# A nanobody against a Lacticaseibacillus manihotivorans sortase

Target sortase: MQTPAQRAAAKAASIRNTTGETYVGTISGLGRSTDVVQGSMSRTSAPAQAGLAMTWGGATRLSTTDGLTTEIAGHAKSNTFAWIMGLGVGSQVSVTDANGNSRTYTVYATDDVNDDSYSTKTGKDQWNAITSAGQGEAVVLQTCISNTVNRIVWAH

Starting nanobody: DVQLVESGGGLVQPGGSLRLSCAYSGSSVIINAMDWYRQAPGKERELVAGIGRSRFSDADSTNYADSVKGRFTISRDSAKNTVYLQMNSLKPEDTAVYYCNAKVMIDGERLRYWGQGTQVTVSS

Co-folded model of the target and the binder:
Amino acid sequence: MQTPAQRAAAKAASIRNTTGETYVGTISGLGRSTDVVQGSMSRTSAPAQAGLAMTWGGATRLSTTDGLTTEIAGHAKSNTFAWIMGLGVGSQVSVTDANGNSRTYTVYATDDVNDDSYSTKTGKDQWNAITSAGQGEAVVLQTCISNTVNRIVWAH
Amino acid sequence: DVQLVESGGGLVQPGGSLRLSCAYSGSSVIINAMDWYRQAPGKERELVAGIGRSRFSDADSTNYADSVKGRFTISRDSAKNTVYLQMNSLKPEDTAVYYCNAKVMIDGERLRYWGQGTQVTVSS
Repeated sequence: MQTPAQRAAAKAASIRNTTGETYVGTISGLGRSTDVVQGSMSRTSAPAQAGLAMTWGGATRLSTTDGLTTEIAGHAKSNTFAWIMGLGVGSQVSVTDANGNSRTYTVYATDDVNDDSYSTKTGKDQWNAITSAGQGEAVVLQTCISNTVNRIVWAH
Repeated sequence: DVQLVESGGGLVQPGGSLRLSCAYSGSSVIINAMDWYRQAPGKERELVAGIGRSRFSDADSTNYADSVKGRFTISRDSAKNTVYLQMNSLKPEDTAVYYCNAKVMIDGERLRYWGQGTQVTVSS
């Protein structure tokens, strides 16, 4: 029987071997799950491969214990991030990081923004609100609703 | 640090055209979006046009204030780290200082940088 750390290591090896990507964790909710790979300062688009989301904004690590907020972006495909469209305030999401540590987060806000980060609901510029100082241990999930509109989900 | 330099402003007659440029220089960062704002004397700074990088394709998305739609076009040349605002059919009410603003990510932090502005004057 594999430990959580051994399962995470096996997942990392499989993803590396099949895609060349570096696994950083898995996020799940609403009976679905999506593997997350390492982004970089040079990657501005989520992976095209089905089943993979990516850390966004140069964040190279997903950790459940470091007191930090990680942005995660994925395409709105059935086995990637389409499921986050069903999240609302009070919904739960769980992360298992690459060390096998797990944490459950609760959604506390959602918004829809254009690619320039203006809210389509309020017209406010949400650029700085997507990741703000003092969020602590949290995740911010992002996917597309349309070619020009993105869903943002905040959970802590 | 990121620096933005606007250019291309000037005096033009009504109905004329100008092309503004905003050149980016500085650290290696993610530039998520570039916006043009303008401020006329005694008025608040207002968004004119913006261009944002899609997180989910290689396409850029643009948005415009209603007062400039159909007359102004924002575009980006990534190879030159420059954003342009093509302003056609200029009217006296377009007279303002035009500022570029960059929305950037540095080390996981979302930041904004402003240029010093360029004057556009539309007058007979």

The site includes an acidic patch (Asp115, Asp116, Asp125) with Trp127, a loop carrying Trp56 and Gly57, and strands around Cys144. The nanobody meets it with all three CDR loops and some framework residues. Numbering is sequential along each chain.

All structures and outcomes here come from computation, and none from experiment. Each variant is compared with the reference, the best design so far. Swapped residues always belong to the binder.

## CDR3 and the acidic patch

The form with aspartate 58 to threonine and lysine 103 to isoleucine is predicted to grip the target far less tightly. No reliable pose emerges. In the reference, Asp58 in CDR2 has no steady contact, while Lys103 in CDR3 forms salt bridges with target Asp116 and Asp125, hydrogen-bonds to the Asp116 backbone and lies against Trp127. Losing that charge is the likelier cause.

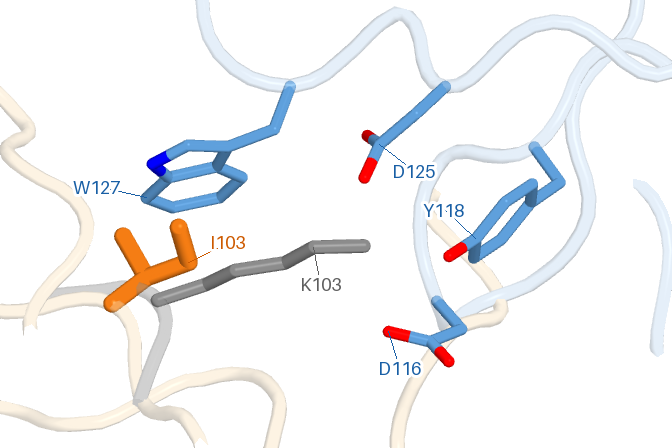
Lysine 103 to isoleucine, overlaid on the reference pose near target Asp116, Asp125 and Trp127, with the old side chain gray, the new one orange and target residues blue. These views use one predicted model apiece and draw its polar contacts as dashes; a bond that most other predictions lack is treated as absent in the text.

Next come lysine 103 to phenylalanine and isoleucine 106 to tyrosine: predicted binding worsens sharply. Again the complex cannot be placed with confidence. Ile106 only grazes target Met41, so suspicion falls on position 103, where a ring cannot pair with aspartates.

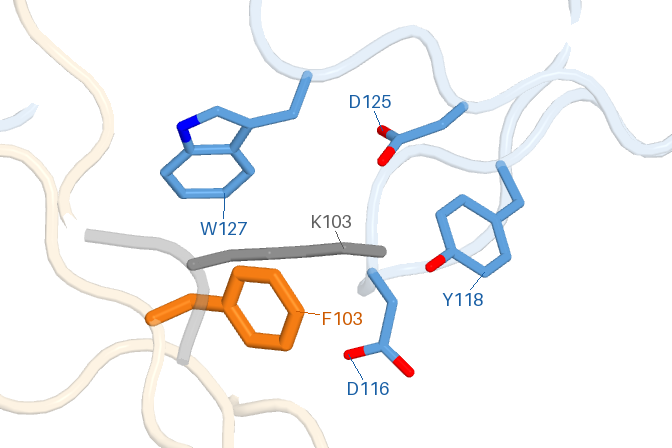
Lysine 103 to phenylalanine, with target Asp116, Tyr118, Asp125 and Trp127.

Asparagine 32 to histidine with aspartate 107 to proline is expected to leave the complex about as strong. In CDR1, His32 gives up a hydrogen bond to the target's Asp115 backbone, keeps Trp127 and adds Trp56, plausibly an even trade. Position 107 stays peripheral, and neither swap is kept.

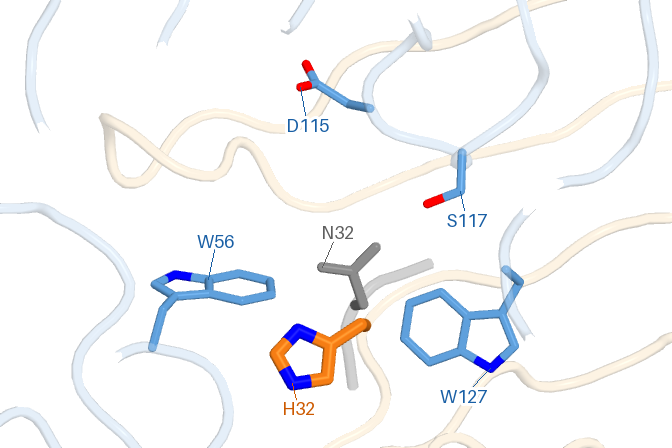
Asparagine 32 to histidine, with target Trp56, Asp115 and Trp127.

Changing arginine 110 to threonine and arginine 112 to tryptophan seems to hurt modelled binding badly. The variant has no dependable pose. In the reference, Arg110 pairs with target Glu71 and rests on Trp127 and Ile130, while Arg112 pairs with Asp125. Removing both CDR3 charges probably costs too much on this acidic surface.

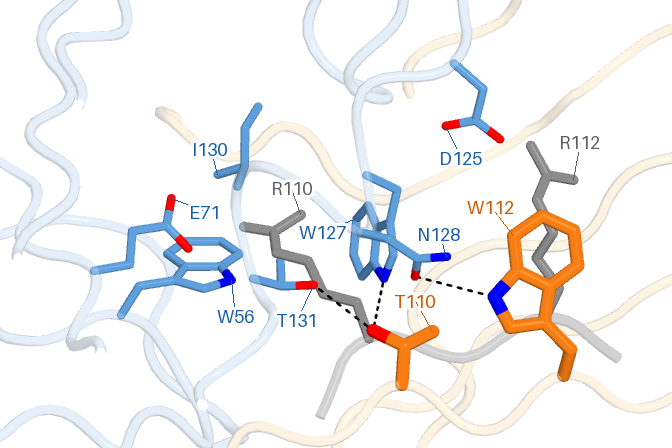
Arginine 110 to threonine and arginine 112 to tryptophan, with target Glu71, Asp125, Trp127 and Ile130.

The form with lysine 103 to isoleucine and arginine 112 to histidine has a far weaker predicted grip. Its placement is uncertain too. Histidine is mostly uncharged at neutral pH, so target Asp125 presumably loses both salt-bridge partners. The starting design remains the reference.

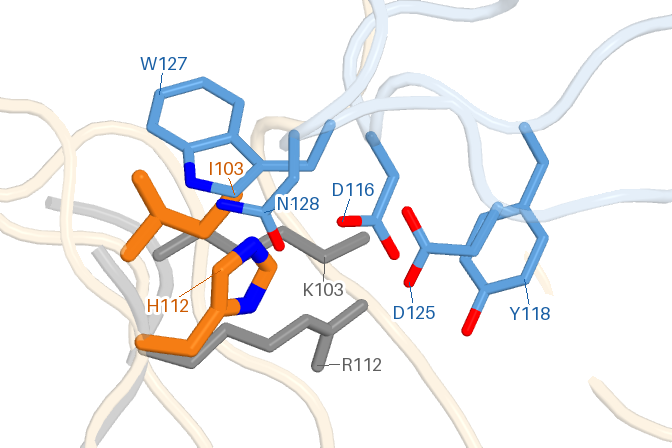
Lysine 103 to isoleucine and arginine 112 to histidine, overlaid on the reference pose near target Asp116, Asp125 and Trp127.

## Around target Trp56 and Cys144

With arginine 55 to threonine and methionine 105 to phenylalanine, predicted binding improves. In CDR2, Thr55 keeps the contact with target Trp56 and the hydrogen bond to Gln142, but loses a backbone bond to Ala46. In CDR3, Met105 meets only target Gly57, whereas Phe105 also reaches Trp56 and Trp127. A ring contacting both tryptophans is a plausible gain, though the credit cannot be divided. This variant becomes the reference.

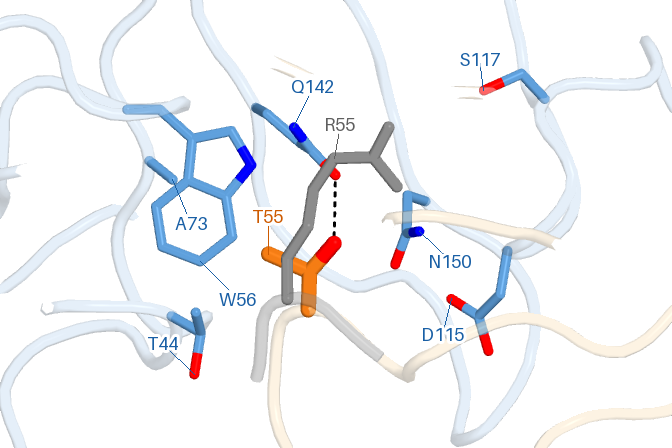
Arginine 55 to threonine, with target Trp56, Asp115 and Gln142.

Glycine 52 to alanine with serine 57 to phenylalanine is expected to strengthen the complex. Gly52 only brushes target Asp115, while alanine's methyl fits against Asp115 and Asp116. Ser57 has no lasting contact in the reference, while Phe57 covers target Cys144, Ser146 and Asn147. The binder's Thr55 also gains a backbone hydrogen bond to Asp115. Both CDR2 swaps probably fill unused space, and both carry into the new reference.

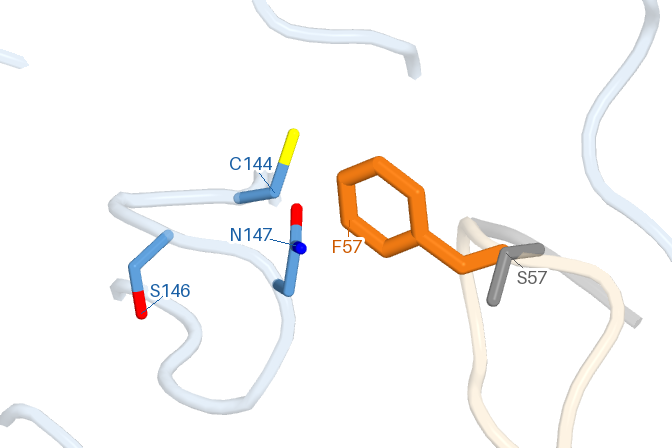
Serine 57 to phenylalanine, with target Cys144, Ser146 and Asn147.

## CDR3 and the Gly57 loop

Changing isoleucine 106 to leucine and aspartate 107 to proline appears to hurt predicted binding greatly. Both original residues only skim the target. Pro107 settles against target Met41, but the binder's Gly108 loses its backbone hydrogen bond to target Gly57. Proline may distort the loop, although an earlier variant tolerated it, so Leu106 or the changed reference may matter.

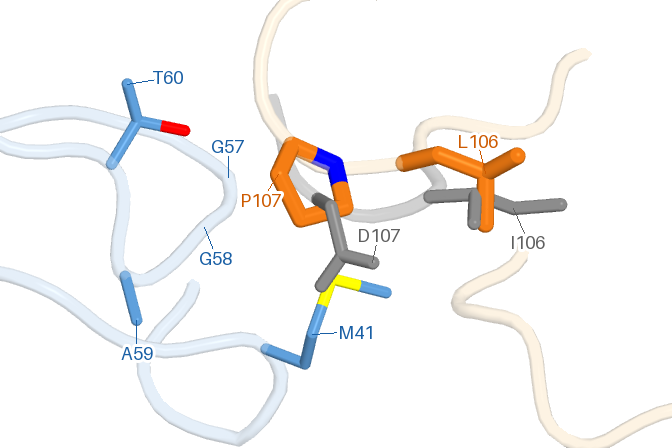
Isoleucine 106 to leucine and aspartate 107 to proline, with target Met41, Gly57 and Gly58.

The form with phenylalanine 105 to isoleucine and arginine 112 to lysine is modelled to grip less tightly. Ile105 keeps the ring's partners and adds target Met41, and Lys112 still pairs with Asp125, so local contacts do not explain the drop. Elsewhere, the binder's Asn32 and Arg53 lose hydrogen bonds to target Asp115 and Thr44, suggesting a shifted fit.

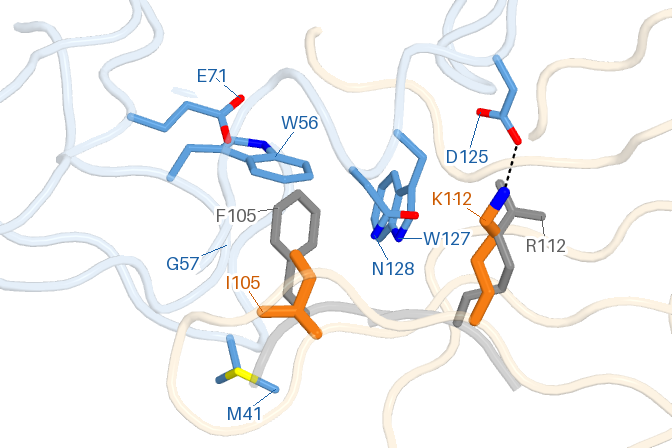
Phenylalanine 105 to isoleucine and arginine 112 to lysine, with target Trp56, Gly57, Asp125 and Trp127.

## CDR2 between Asp115 and the strands

For asparagine 32 to leucine and threonine 55 to methionine, computed binding worsens greatly. Leu32 adds contact with target Trp56, and Met55 reaches Ala46, Ala73 and Gln142, but both positions lose their hydrogen bonds to Asp115. The binder's Phe105 also leaves Trp127. The added hydrophobic contact apparently cannot make up for these losses.

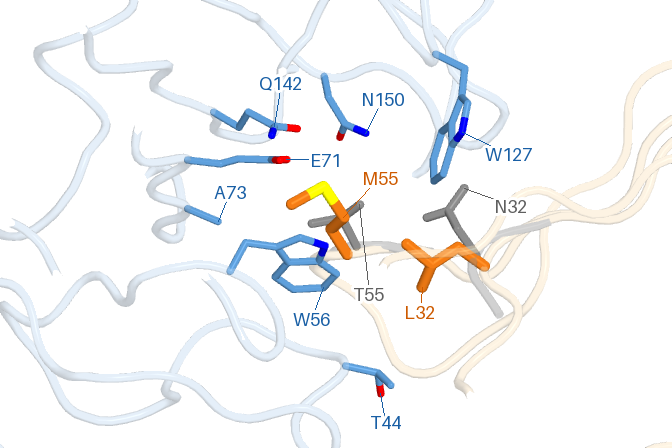
Asparagine 32 to leucine and threonine 55 to methionine, with target Trp56, Ala73, Trp127 and Gln142.

Threonine 55 to lysine with leucine 111 to valine is expected to weaken the complex severely. Val111 preserves the backbone hydrogen bond to target Trp127. Lys55 lies along target Trp56 and Gln142 without a salt bridge, and both it and the binder's Asn32 lose their bonds to Asp115. A long side chain may fit poorly here.

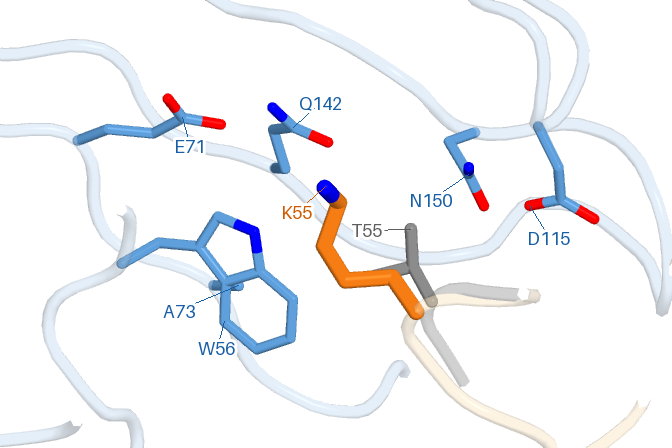
Threonine 55 to lysine, with target Trp56, Asp115 and Gln142.

Changing glycine 50 to tyrosine and phenylalanine 56 to tyrosine seems to do little to predicted binding. The binder's Phe56 sits in a pocket lined by target Ala46, Ala73, Gly74, His75, Gln142, Thr143, Cys144 and Asn150, and Tyr56 retains only Cys144. Firmer contact between Tyr50 and target Asp116 may compensate, but the contacts do not fully explain the tie. The reference stands.

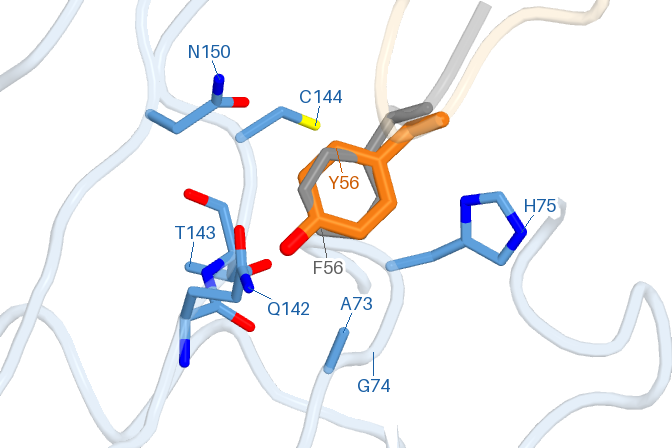
Phenylalanine 56 to tyrosine, with target Ala73, His75, Cys144 and Asn150.

The form with threonine 55 to valine and arginine 112 to leucine is predicted to hold the target less tightly. Val55, similar in shape to threonine, keeps target Trp56 and the backbone bond to Asp115. Leu112 loses the Asp125 salt bridge and hardly reaches Trp127, making it the likelier culprit.

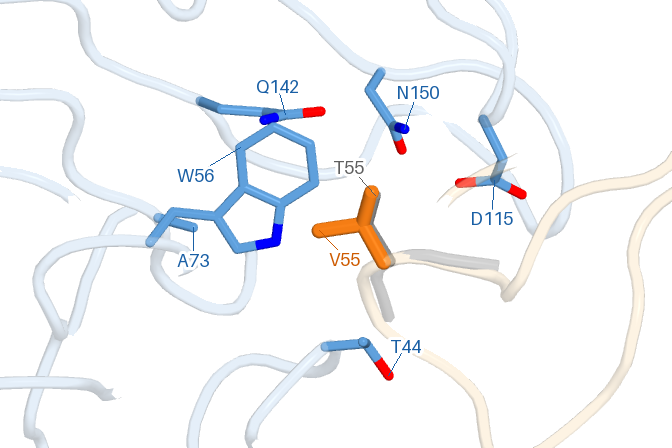
Threonine 55 to valine, with target Trp56, Asp115 and Gln142.

## CDR1 and the rim of the site

With serine 28 to aspartate and isoleucine 30 to leucine, predicted binding holds about level. Position 28 only grazes target Met41 either way. Leu30 keeps target Thr44 but lets go of Met41 and Gly57, suggesting this edge has some slack. Neither swap is kept.

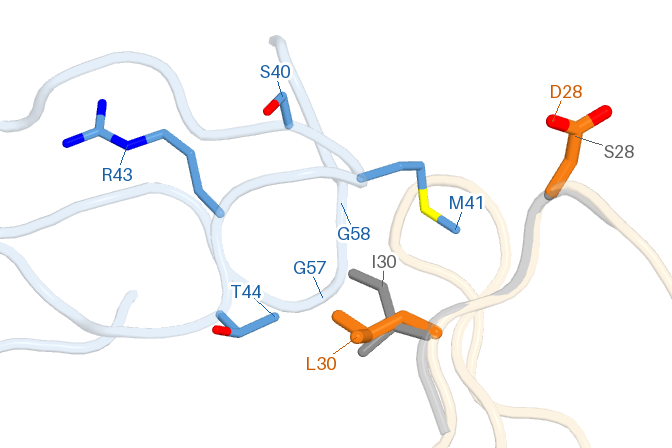
Serine 28 to aspartate and isoleucine 30 to leucine, with target Met41, Thr44 and Gly57.

Alanine 33 to valine with glycine 108 to threonine is expected to weaken the complex greatly. Val33 presses closer to target Asp116, but the binder's Ala52 loses that contact and Asn32 loses its bond to Asp115. Thr108 abandons the backbone bond to target Gly57 and only brushes Thr69, Thr131 and Ser132. Crowding at 33 or lost glycine flexibility at 108 could be responsible.

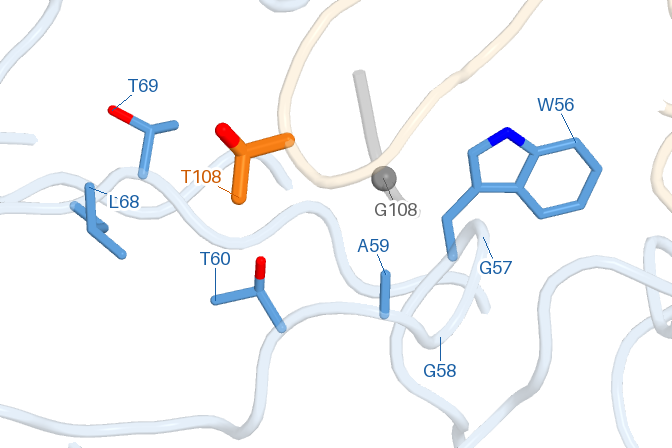
Glycine 108 to threonine, with target Trp56, Gly57 and Thr69.

## What this target wants

The best design carries glycine 52 to alanine, arginine 55 to threonine, serine 57 to phenylalanine and methionine 105 to phenylalanine. It is predicted to bind far better than the start, with a confidently modelled interface.

Final nanobody: DVQLVESGGGLVQPGGSLRLSCAYSGSSVIINAMDWYRQAPGKERELVAGIARSTFFDADSTNYADSVKGRFTISRDSAKNTVYLQMNSLKPEDTAVYYCNAKVFIDGERLRYWGQGTQVTVSS

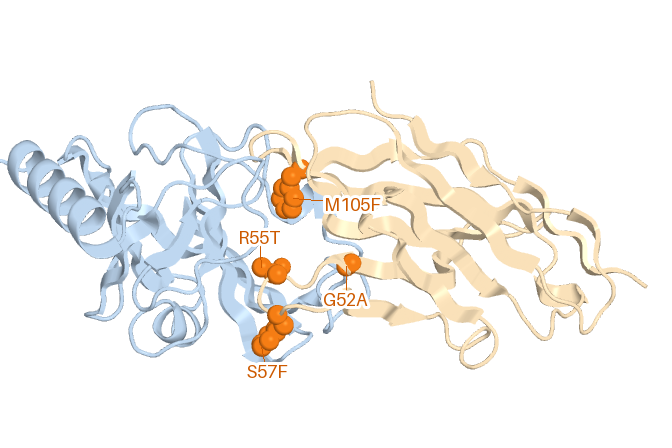
The final complex, with the target pale blue, the binder pale orange and the changed side chains as orange spheres.

The predictions favor positive charge at binder positions 103, 110 and 112, facing target Asp116, Asp125 and Glu71. They favor aromatic rings at 105, against the target's two tryptophans, and at 57, over Cys144. Phe56 fills the neighboring pocket, though a variant with tyrosine there fares similarly. Compact residues suit 52 and 55, and Asn32 and Gly108 supply hydrogen bonds to the target backbone, while 28 and 30 appear more forgiving.

Because the swaps come in pairs, individual roles remain inferences. The predictions argue against removing the CDR3 positive charges, placing long side chains at 55, or adding bulk at 33 and 108 together.